Researcher: The target is a GFA family protein from Sphingomonas: MTGGSCHCGTVRFTVPAPPVEVTECHCSICTKLGSLCCYYPPDQFAITQGEAELSIYQWGDRLLDFRFCSRCSAMIGWRIHPGLEEECYPGRVGAKVGVNARLIDGIDARTLPRRVIDGPPD

The starting binder is an antibody Fv: VH: EVQLLESGGGLVQPGGSLRLSCAASGFNFSRYAMSWVRQAPGKGLEWVSAISGLSIKIYYADSVKGRFTISRDNSKNTLYLQMNSLRAEDTAVYYCAKLLHFSGTPTFWGQGTLVTVSS VL: DIVMTQSPDSLAVSLGERATINCKSSQSLYNDWLELNLLAWYQQKPGQPPKLLIYWASNRESGVPDRFSGSGSGTDFTLTISSLQAEDVAVYYCQQGLKKPWTFGQGTKVEIK

Structure prediction before any mutation:
Amino acid sequence: MTGGSCHCGTVRFTVPAPPVEVTECHCSICTKLGSLCCYYPPDQFAITQGEAELSIYQWGDRLLDFRFCSRCSAMIGWRIHPGLEEECYPGRVGAKVGVNARLIDGIDARTLPRRVIDGPPD
Amino acid sequence: EVQLLESGGGLVQPGGSLRLSCAASGFNFSRYAMSWVRQAPGKGLEWVSAISGLSIKIYYADSVKGRFTISRDNSKNTLYLQMNSLRAEDTAVYYCAKLLHFSGTPTFWGQGTLVTVSS
Amino acid sequence: DIVMTQSPDSLAVSLGERATINCKSSQSLYNDWLELNLLAWYQQKPGQPPKLLIYWASNRESGVPDRFSGSGSGTDFTLTISSLQAEDVAVYYCQQGLKKPWTFGQGTKVEIK
């Protein structure tokens, strides 16, 4: 298990292992955030501290929650809004969560191999 | 079960206006992008317009931009298409469509309402 | 705009035989975030709205018979009806949902030979 946190330490999380690559997403939101993303199955990502201190940003059809520390504004990641998993991926198990790799302990996300993507269709 | 029911079609002269409505039920309307797609008699399918669940994103085909206005009222589960400055080439059956998340792909279509633009 | 070209324009197939419809897009329909091709297939019978058969190039919509299958990726896609039934007489359309304006193929009429 590998940990991560926001800048102020209020929000903490775990993932199974550090990423071996990061994704630079060029959708309108990620471009403004400047985040470097990595992905995990939803059941393998856990907020271990400060879940009540998350702020949520939604856009468009409100299908994704972009989650931030309410104190320091660090972007933690995104998820499919709870309860919408089957609507978003009908007949597919294994929806994913996005995690801001910059927040993961023990790595420097800037030094990992980088994949550039266009992001979700607009 | 999903239901979409269009209304408001009819015969109108060139330059006239019509307002189409689409009553939706059987799904969480405000979560889904909605679209209008039309089909001229004996012809193929043409996308007209789309609107996101909170009306933040609104798109039009070039052929209707400036003349048509898509809107929705989430409290009434209703999608609208205001059609102004109608032309003969707008004659078609107009379908209301529920879109697949993250794409412009209709997953369910209403029965359609006929708009005829003729002198 | 992404142009969707179907072939053939019409197709006559004997009952119980395989029907194959091709769809070619002028640009790739792959979305790298979803890791899916945003290509759909519709069936339309006279006087009815289109009905979704296949989405994401190969995923069958609920309630669609197993004889319908979709395949392909990128720019080349195929709808296959493995054993044509009388109720499958219709016009079939492919559609791309990736980039606005979202476009349809011109349609393929399928008839019983």

Where does it sit?

Modeller: The heavy chain covers the target's Gly60–Leu64 loop and the helix bearing Glu87 and Cys88. The light chain meets Trp78, Tyr89, Pro90 and the tail from Arg115 to Asp122. All structures and binding effects here come from computation, not measurement. Numbering is sequential along each chain, and residues not marked heavy or light are the target's.

Researcher: The first mutant has arginine in place of heavy Ser30, which hydrogen-bonds to Arg62, and tryptophan in place of heavy Phe102, which rests on Leu63, Leu64 and Cys88. What affinity change is expected?

Modeller: None to speak of, so the start remains the running best. The arginine finds no lasting partner, while the tryptophan keeps the hydrophobic contacts and adds Tyr89.

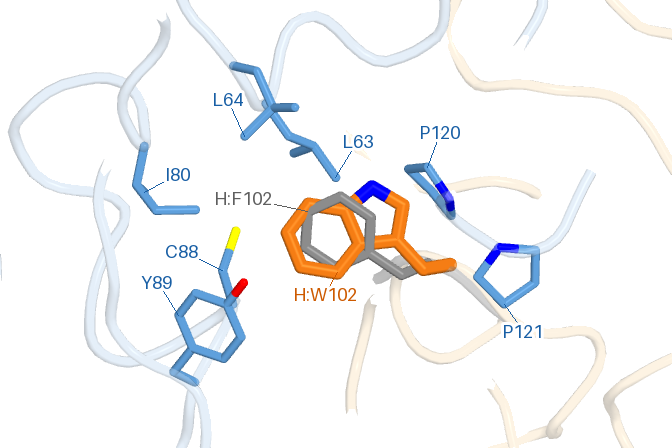
Tryptophan in place of heavy Phe102 near Leu63, Leu64, Cys88 and Tyr89, with the old side chain gray, the new orange and the target blue. In every panel, a dashed line is a polar contact in that particular model; the text goes by what most predictions agree on, which may be fewer bonds.

Researcher: Take tryptophan in place of light Asp32, which touches Ile117 and bonds to Asp118's backbone, and tyrosine in place of light Leu34, which contacts Tyr89 and Pro121. Does predicted binding match, exceed or fall short of the running best?

Modeller: It falls far short. The tryptophan meets Tyr39 instead, the tyrosine keeps only Tyr89, and their neighbours lose Ile117 and Gly119. The added bulk probably pries this loop off the tail.

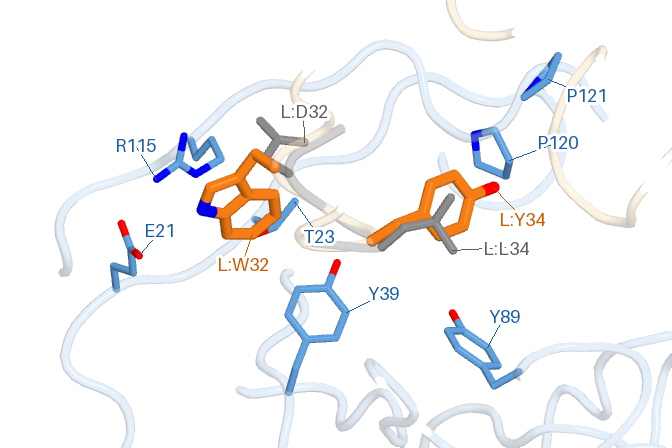
Light Asp32 to tryptophan and Leu34 to tyrosine near Tyr39, Tyr89 and Pro121, with the old binder overlaid on the new pose.

Researcher: Light Asn31 bonds to Gly119's backbone and touches Pro121. Verdict on lysine in its place, with serine in place of light Asp32?

Modeller: Detrimental, by prediction. Lysine keeps the bond but loses Pro121, and serine loses the Asp118 bond. Removing a negative charge beside Asp118 apparently cannot compensate.

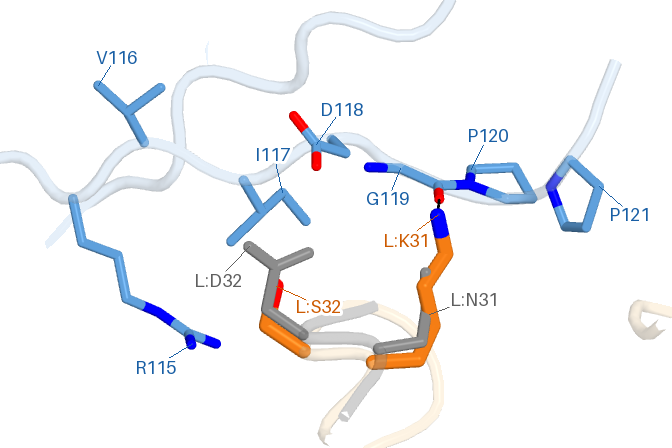
Light Asn31 to lysine and Asp32 to serine beside Ile117, Asp118 and Gly119.

Researcher: Does binding improve with isoleucine in place of heavy Tyr59, which bonds to Asp122, and tryptophan in place of light Leu36, which grazes Arg92?

Modeller: No, the prediction is roughly neutral. The Asp122 bond disappears and the tryptophan settles on Val93. These effects may be small, or may cancel.

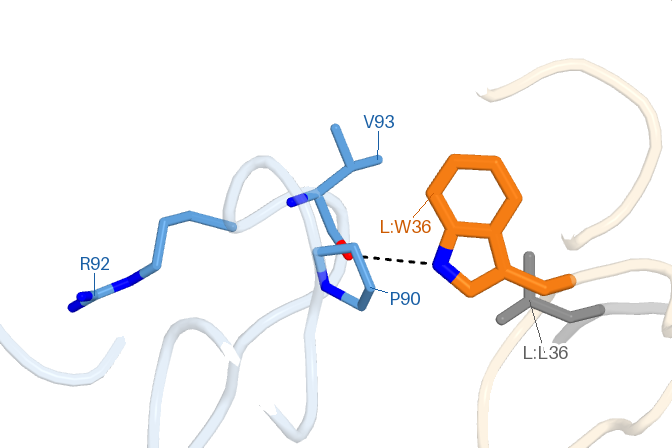
Light Leu36 to tryptophan near Pro90, Arg92 and Val93.

Researcher: Heavy Arg31 bonds to Arg62's backbone and touches Leu84, while heavy Gly53's backbone bonds to Asp61. What is expected with serine in place of the arginine and phenylalanine in place of the glycine?

Modeller: A large drop in predicted affinity. Serine only brushes Leu84, and phenylalanine lies against Asp61 and Leu63. Both hydrogen bonds vanish, and the ring may crowd a spot suited to glycine.

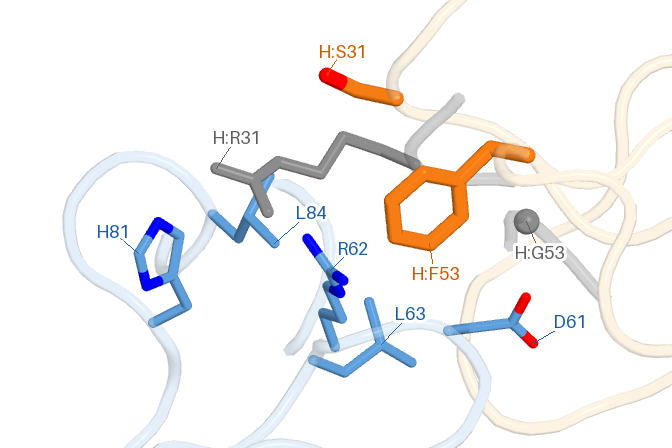
Heavy Arg31 to serine and Gly53 to phenylalanine near Asp61, Arg62, Leu63 and Leu84.

Researcher: Now tyrosine in place of heavy Arg31, glutamate in place of heavy Leu54, which leans on Arg62, valine in place of heavy Phe102, and glycine in place of light Asn31. Is binding retained?

Modeller: It is predicted to fall far short. Tyrosine bonds to His81 and glutamate pairs with Arg62, but valine reaches only Leu63, glycine holds nothing, and light Trp33 leaves Leu64 and Trp78. Lost hydrophobic packing plausibly outweighs the polar gains.

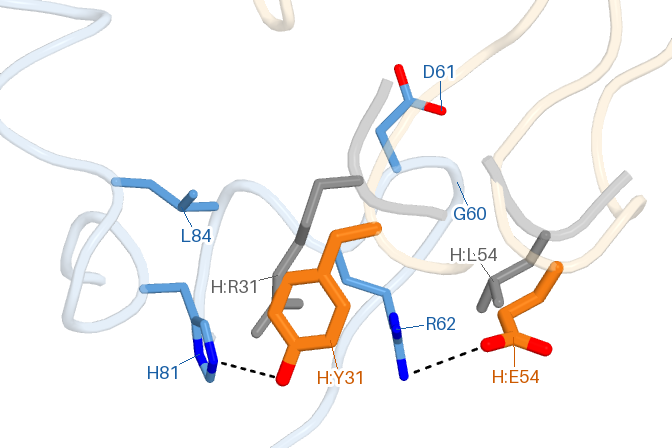
Heavy Arg31 to tyrosine and Leu54 to glutamate near Arg62 and His81.

Researcher: Verdict on histidine in place of heavy Tyr32, which bonds to Glu87, plus isoleucine in place of light Leu34?

Modeller: Neutral, as modelled. Histidine just skims Asp61 and Glu87, and isoleucine skims Tyr89, suggesting that the old contacts are dispensable.

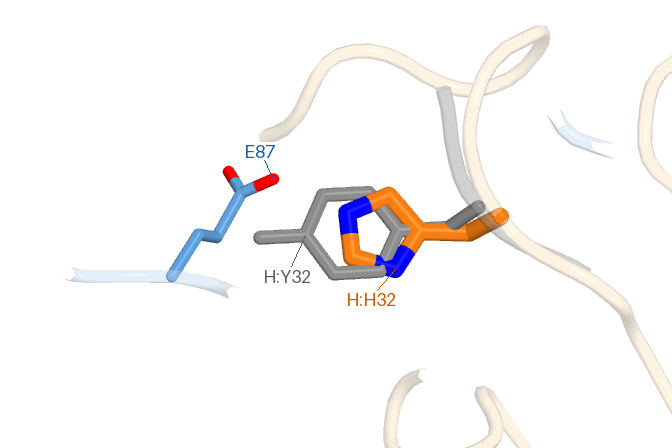
Heavy Tyr32 to histidine beside Glu87.

Researcher: Light Trp33 nestles among Leu64, Trp78, Ile117, Gly119 and Pro120. Does methionine in its place, with valine in place of light Asn31, improve binding?

Modeller: No, predicted binding is much worse. The pose shifts: methionine touches Tyr39, Trp78 and Pro120, valine has no stable contact, and light Asp32 leaves the tail. A flexible chain probably fills this hollow less well than a broad ring.

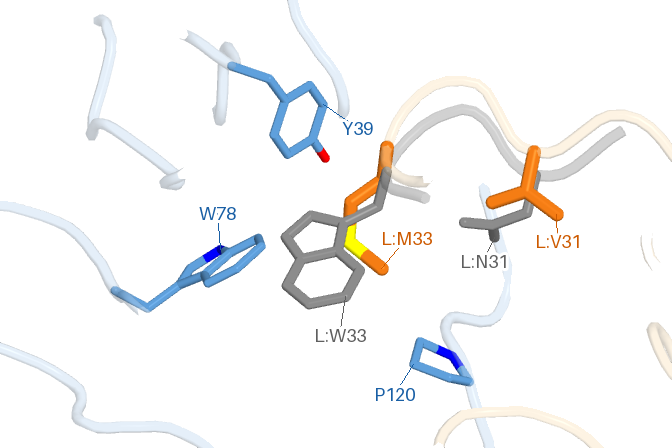
Light Trp33 to methionine and Asn31 to valine near Tyr39, Trp78 and Pro120, with the old binder overlaid on the new pose.

Researcher: Heavy His101 contacts Leu63, Glu87 and Cys88, and bonds to Glu87. What affinity change is expected from tyrosine in its place and aspartate in place of light Asn31?

Modeller: A predicted decrease. Tyrosine keeps the packing without the bond. Aspartate keeps Pro121, but the light chain's bonds to Gly119 and Asp118 go, perhaps because aspartate lacks asparagine's donor group and adds charge near an acidic tail.

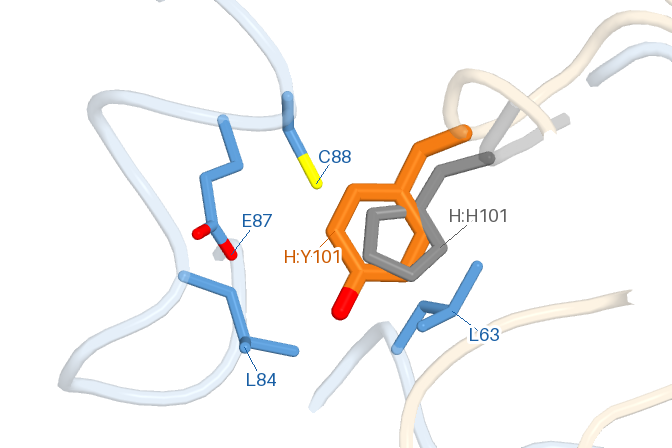
Heavy His101 to tyrosine near Leu63, Glu87 and Cys88.

Researcher: Consider glutamine in place of heavy Arg31, leucine in place of heavy Ser52, which grazes Asp61, alanine in place of light Asn31, and asparagine in place of light Lys100, which bonds to Asp122's backbone. How does that compare with the running best?

Modeller: It falls far short in the prediction. Glutamine keeps Leu84 and leucine meets Gly60, but alanine and asparagine give up their bonds to the tail. Light Trp33 also loses Leu64 and Trp78, so a loosened light chain is a likely cause.

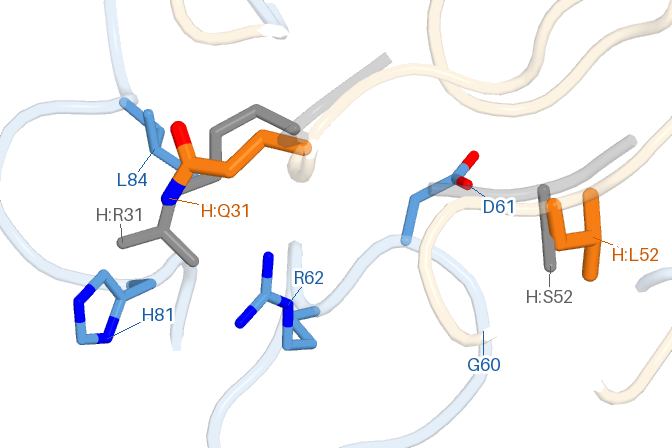
Heavy Arg31 to glutamine and Ser52 to leucine near Gly60, Asp61 and Leu84.

Researcher: Verdict on valine in place of heavy Arg31, tyrosine in place of light Asp32, glutamine in place of light Trp56, which covers Tyr89, Pro90 and Arg92, and histidine in place of light Trp102, which has no firm contact?

Modeller: Predicted to be detrimental. Valine keeps Leu84, tyrosine keeps Ile117, glutamine only brushes Pro90, and histidine stays clear. Backbone bonds to Arg62, Asp118 and Gly119 all go, and no single substitution can be blamed.

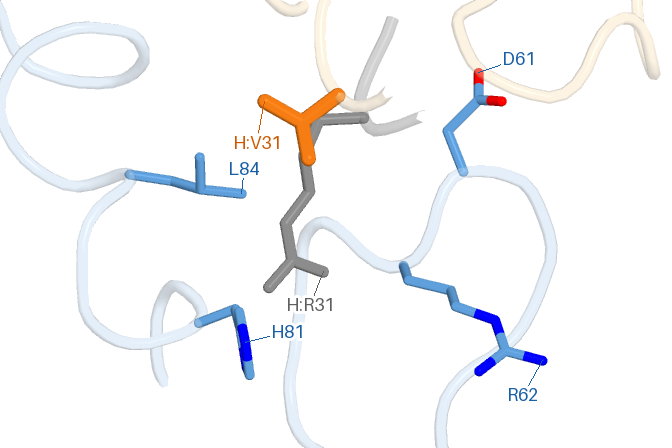
Heavy Arg31 to valine near Arg62, His81 and Leu84.

Researcher: Does binding improve with arginine in place of heavy Ser52, at the edge of Asp61, and tryptophan in place of heavy Leu54, against Arg62?

Modeller: Yes, by prediction, and this mutant becomes the running best. Arginine forms a salt bridge with Asp61, tryptophan rests on Arg62, and heavy Ala33's backbone gains a bond to Asp61. Matching that acid's charge probably helps, though the substitutions are not separated.

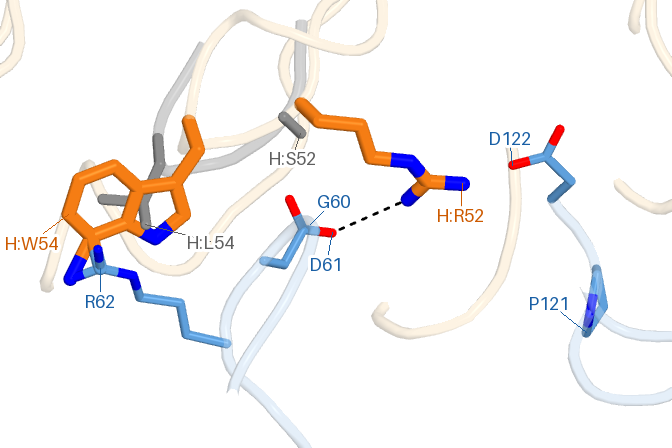
Heavy Ser52 to arginine and Leu54 to tryptophan near Asp61 and Arg62.

Researcher: From there, take isoleucine in place of light Asn31 and phenylalanine in place of light Leu34, whose backbone now also bonds to Arg92. What is the expected affinity change?

Modeller: A large predicted decrease. Isoleucine loses hold of the tail, and phenylalanine leaves Pro121 to lie among Trp78, Tyr89, Gly94 and Ala95. The ring gains neighbours but seems to unseat the loop.

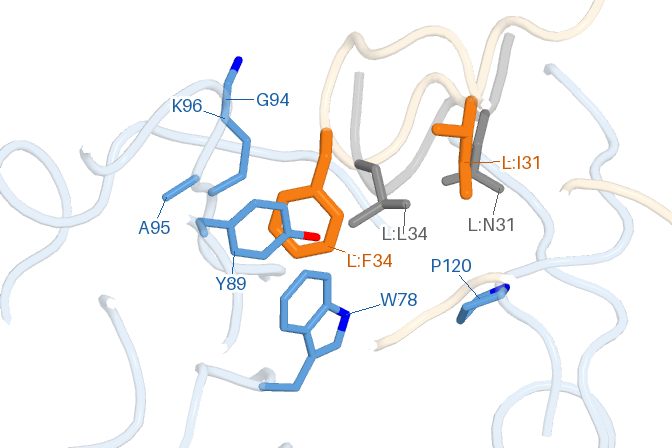
Light Asn31 to isoleucine and Leu34 to phenylalanine near Trp78, Tyr89 and Ala95, with the old binder overlaid on the new pose.

Researcher: With valine in place of heavy Ile56, which touches Trp59, and glutamate in place of light Trp33, is the running best matched?

Modeller: Predicted binding falls short. Valine loses contact. Glutamate bonds to Tyr39 and keeps the tail but abandons Leu64 and Trp78, and two heavy-chain links to Asp122 break. A charge likely suits this hydrophobic hollow poorly.

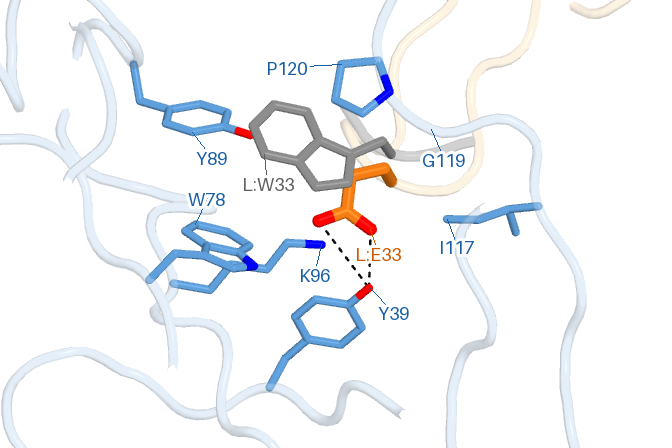
Light Trp33 to glutamate near Tyr39, Trp78, Ile117 and Pro120.

Researcher: Verdict on aspartate in place of heavy Tyr32, still bonded to Glu87, and asparagine in place of heavy Trp54, on Arg62?

Modeller: Computed as neutral. Aspartate sits unfavourably near Glu87, but asparagine makes a backbone bond with Gly60, and heavy Ser30 and heavy Arg31 pick up Arg62. The tryptophan therefore looks replaceable.

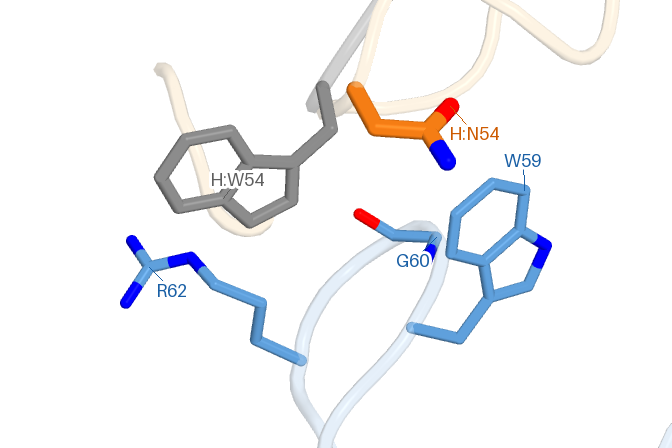
Heavy Trp54 to asparagine near Trp59, Gly60 and Arg62.

Researcher: Take tyrosine in place of heavy Arg31, phenylalanine in place of heavy Tyr32, arginine in place of heavy Leu100, which lacks a stable contact, and proline in place of heavy His101, Glu87's other bonding partner. Does binding improve?

Modeller: Yes, it is predicted to, giving a new running best. Tyrosine lies against Arg62, Leu63, His81 and Leu84, bonding to His81. Phenylalanine covers Leu63, Leu84 and Glu87, proline keeps Glu87 and Cys88, and arginine grazes Glu87 and Pro90. Broader packing seems to outweigh the lost Glu87 bonds. The same tyrosine appeared in a much weaker prediction earlier, so credit belongs to the set.

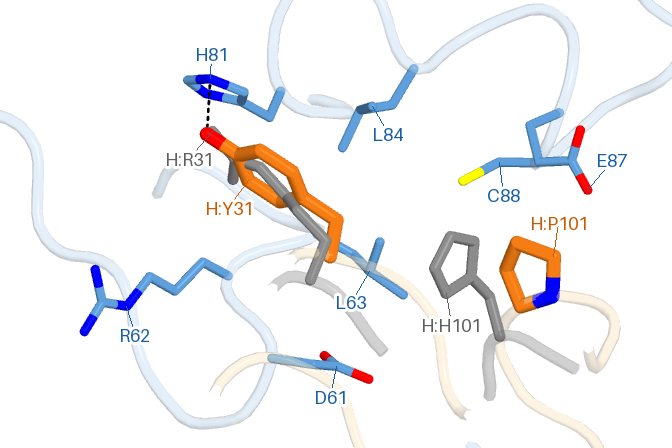
Heavy Arg31 to tyrosine and His101 to proline near Arg62, His81, Leu84 and Glu87.

Researcher: What is expected from leucine in place of heavy Ile56, now on Gly60, and tyrosine in place of light Trp102, still without a firm contact?

Modeller: A predicted increase in affinity, so both are kept. Leucine has no lasting contact and tyrosine only brushes Asp122, so their own contacts do not explain it. The effect may be indirect, since heavy Gly53 and heavy Ser55 gain backbone bonds to Asp61.

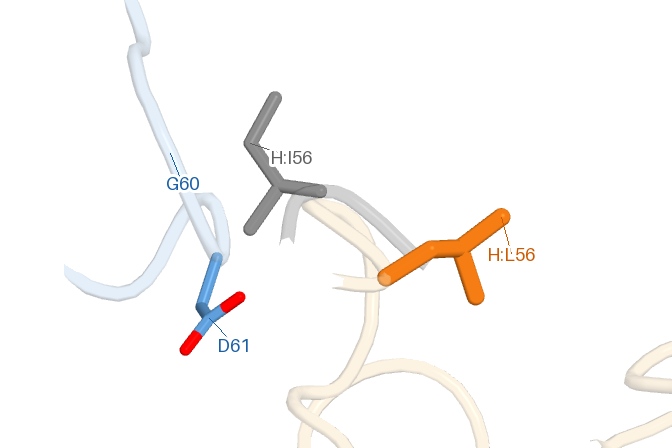
Heavy Ile56 to leucine near Gly60 and Asp61.

Researcher: Which design is best overall?

Modeller: That last mutant, with a confidently modelled interface and far better predicted binding than the start. It carries heavy Tyr31, Phe32, Arg52, Trp54, Leu56, Arg100 and Pro101, plus light Tyr102: VH: EVQLLESGGGLVQPGGSLRLSCAASGFNFSYFAMSWVRQAPGKGLEWVSAIRGWSLKIYYADSVKGRFTISRDNSKNTLYLQMNSLRAEDTAVYYCAKLRPFSGTPTFWGQGTLVTVSS VL: DIVMTQSPDSLAVSLGERATINCKSSQSLYNDWLELNLLAWYQQKPGQPPKLLIYWASNRESGVPDRFSGSGSGTDFTLTISSLQAEDVAVYYCQQGLKKPYTFGQGTKVEIK

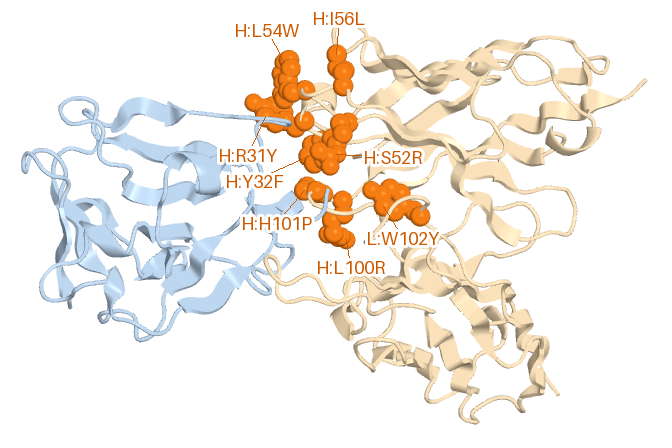
The final complex, target pale blue and binder pale orange, with side chains that differ from the start as orange spheres.

Researcher: What does this target want from a binder?

Modeller: On the heavy chain, the predictions favor a positive charge at 52 facing Asp61, with glycine at 53 and neighbouring backbone bonds to that acid. They favor aromatics at 31 and 32 over Leu84, alongside proline at 101, and a large ring at 102 against Leu63, Leu64 and Cys88. Heavy 30, 54 and 59 appear more tolerant.

On the light chain, they favor keeping Asn31 and Asp32 for hydrogen bonds to the tail's backbone, Trp33 in the hollow by Leu64 and Trp78, and an aliphatic side chain at 34. Every mutant that alters light 31, 32 or 33, or puts a ring at light 34, is predicted to bind worse, so those are the changes to avoid, although each comes with other substitutions.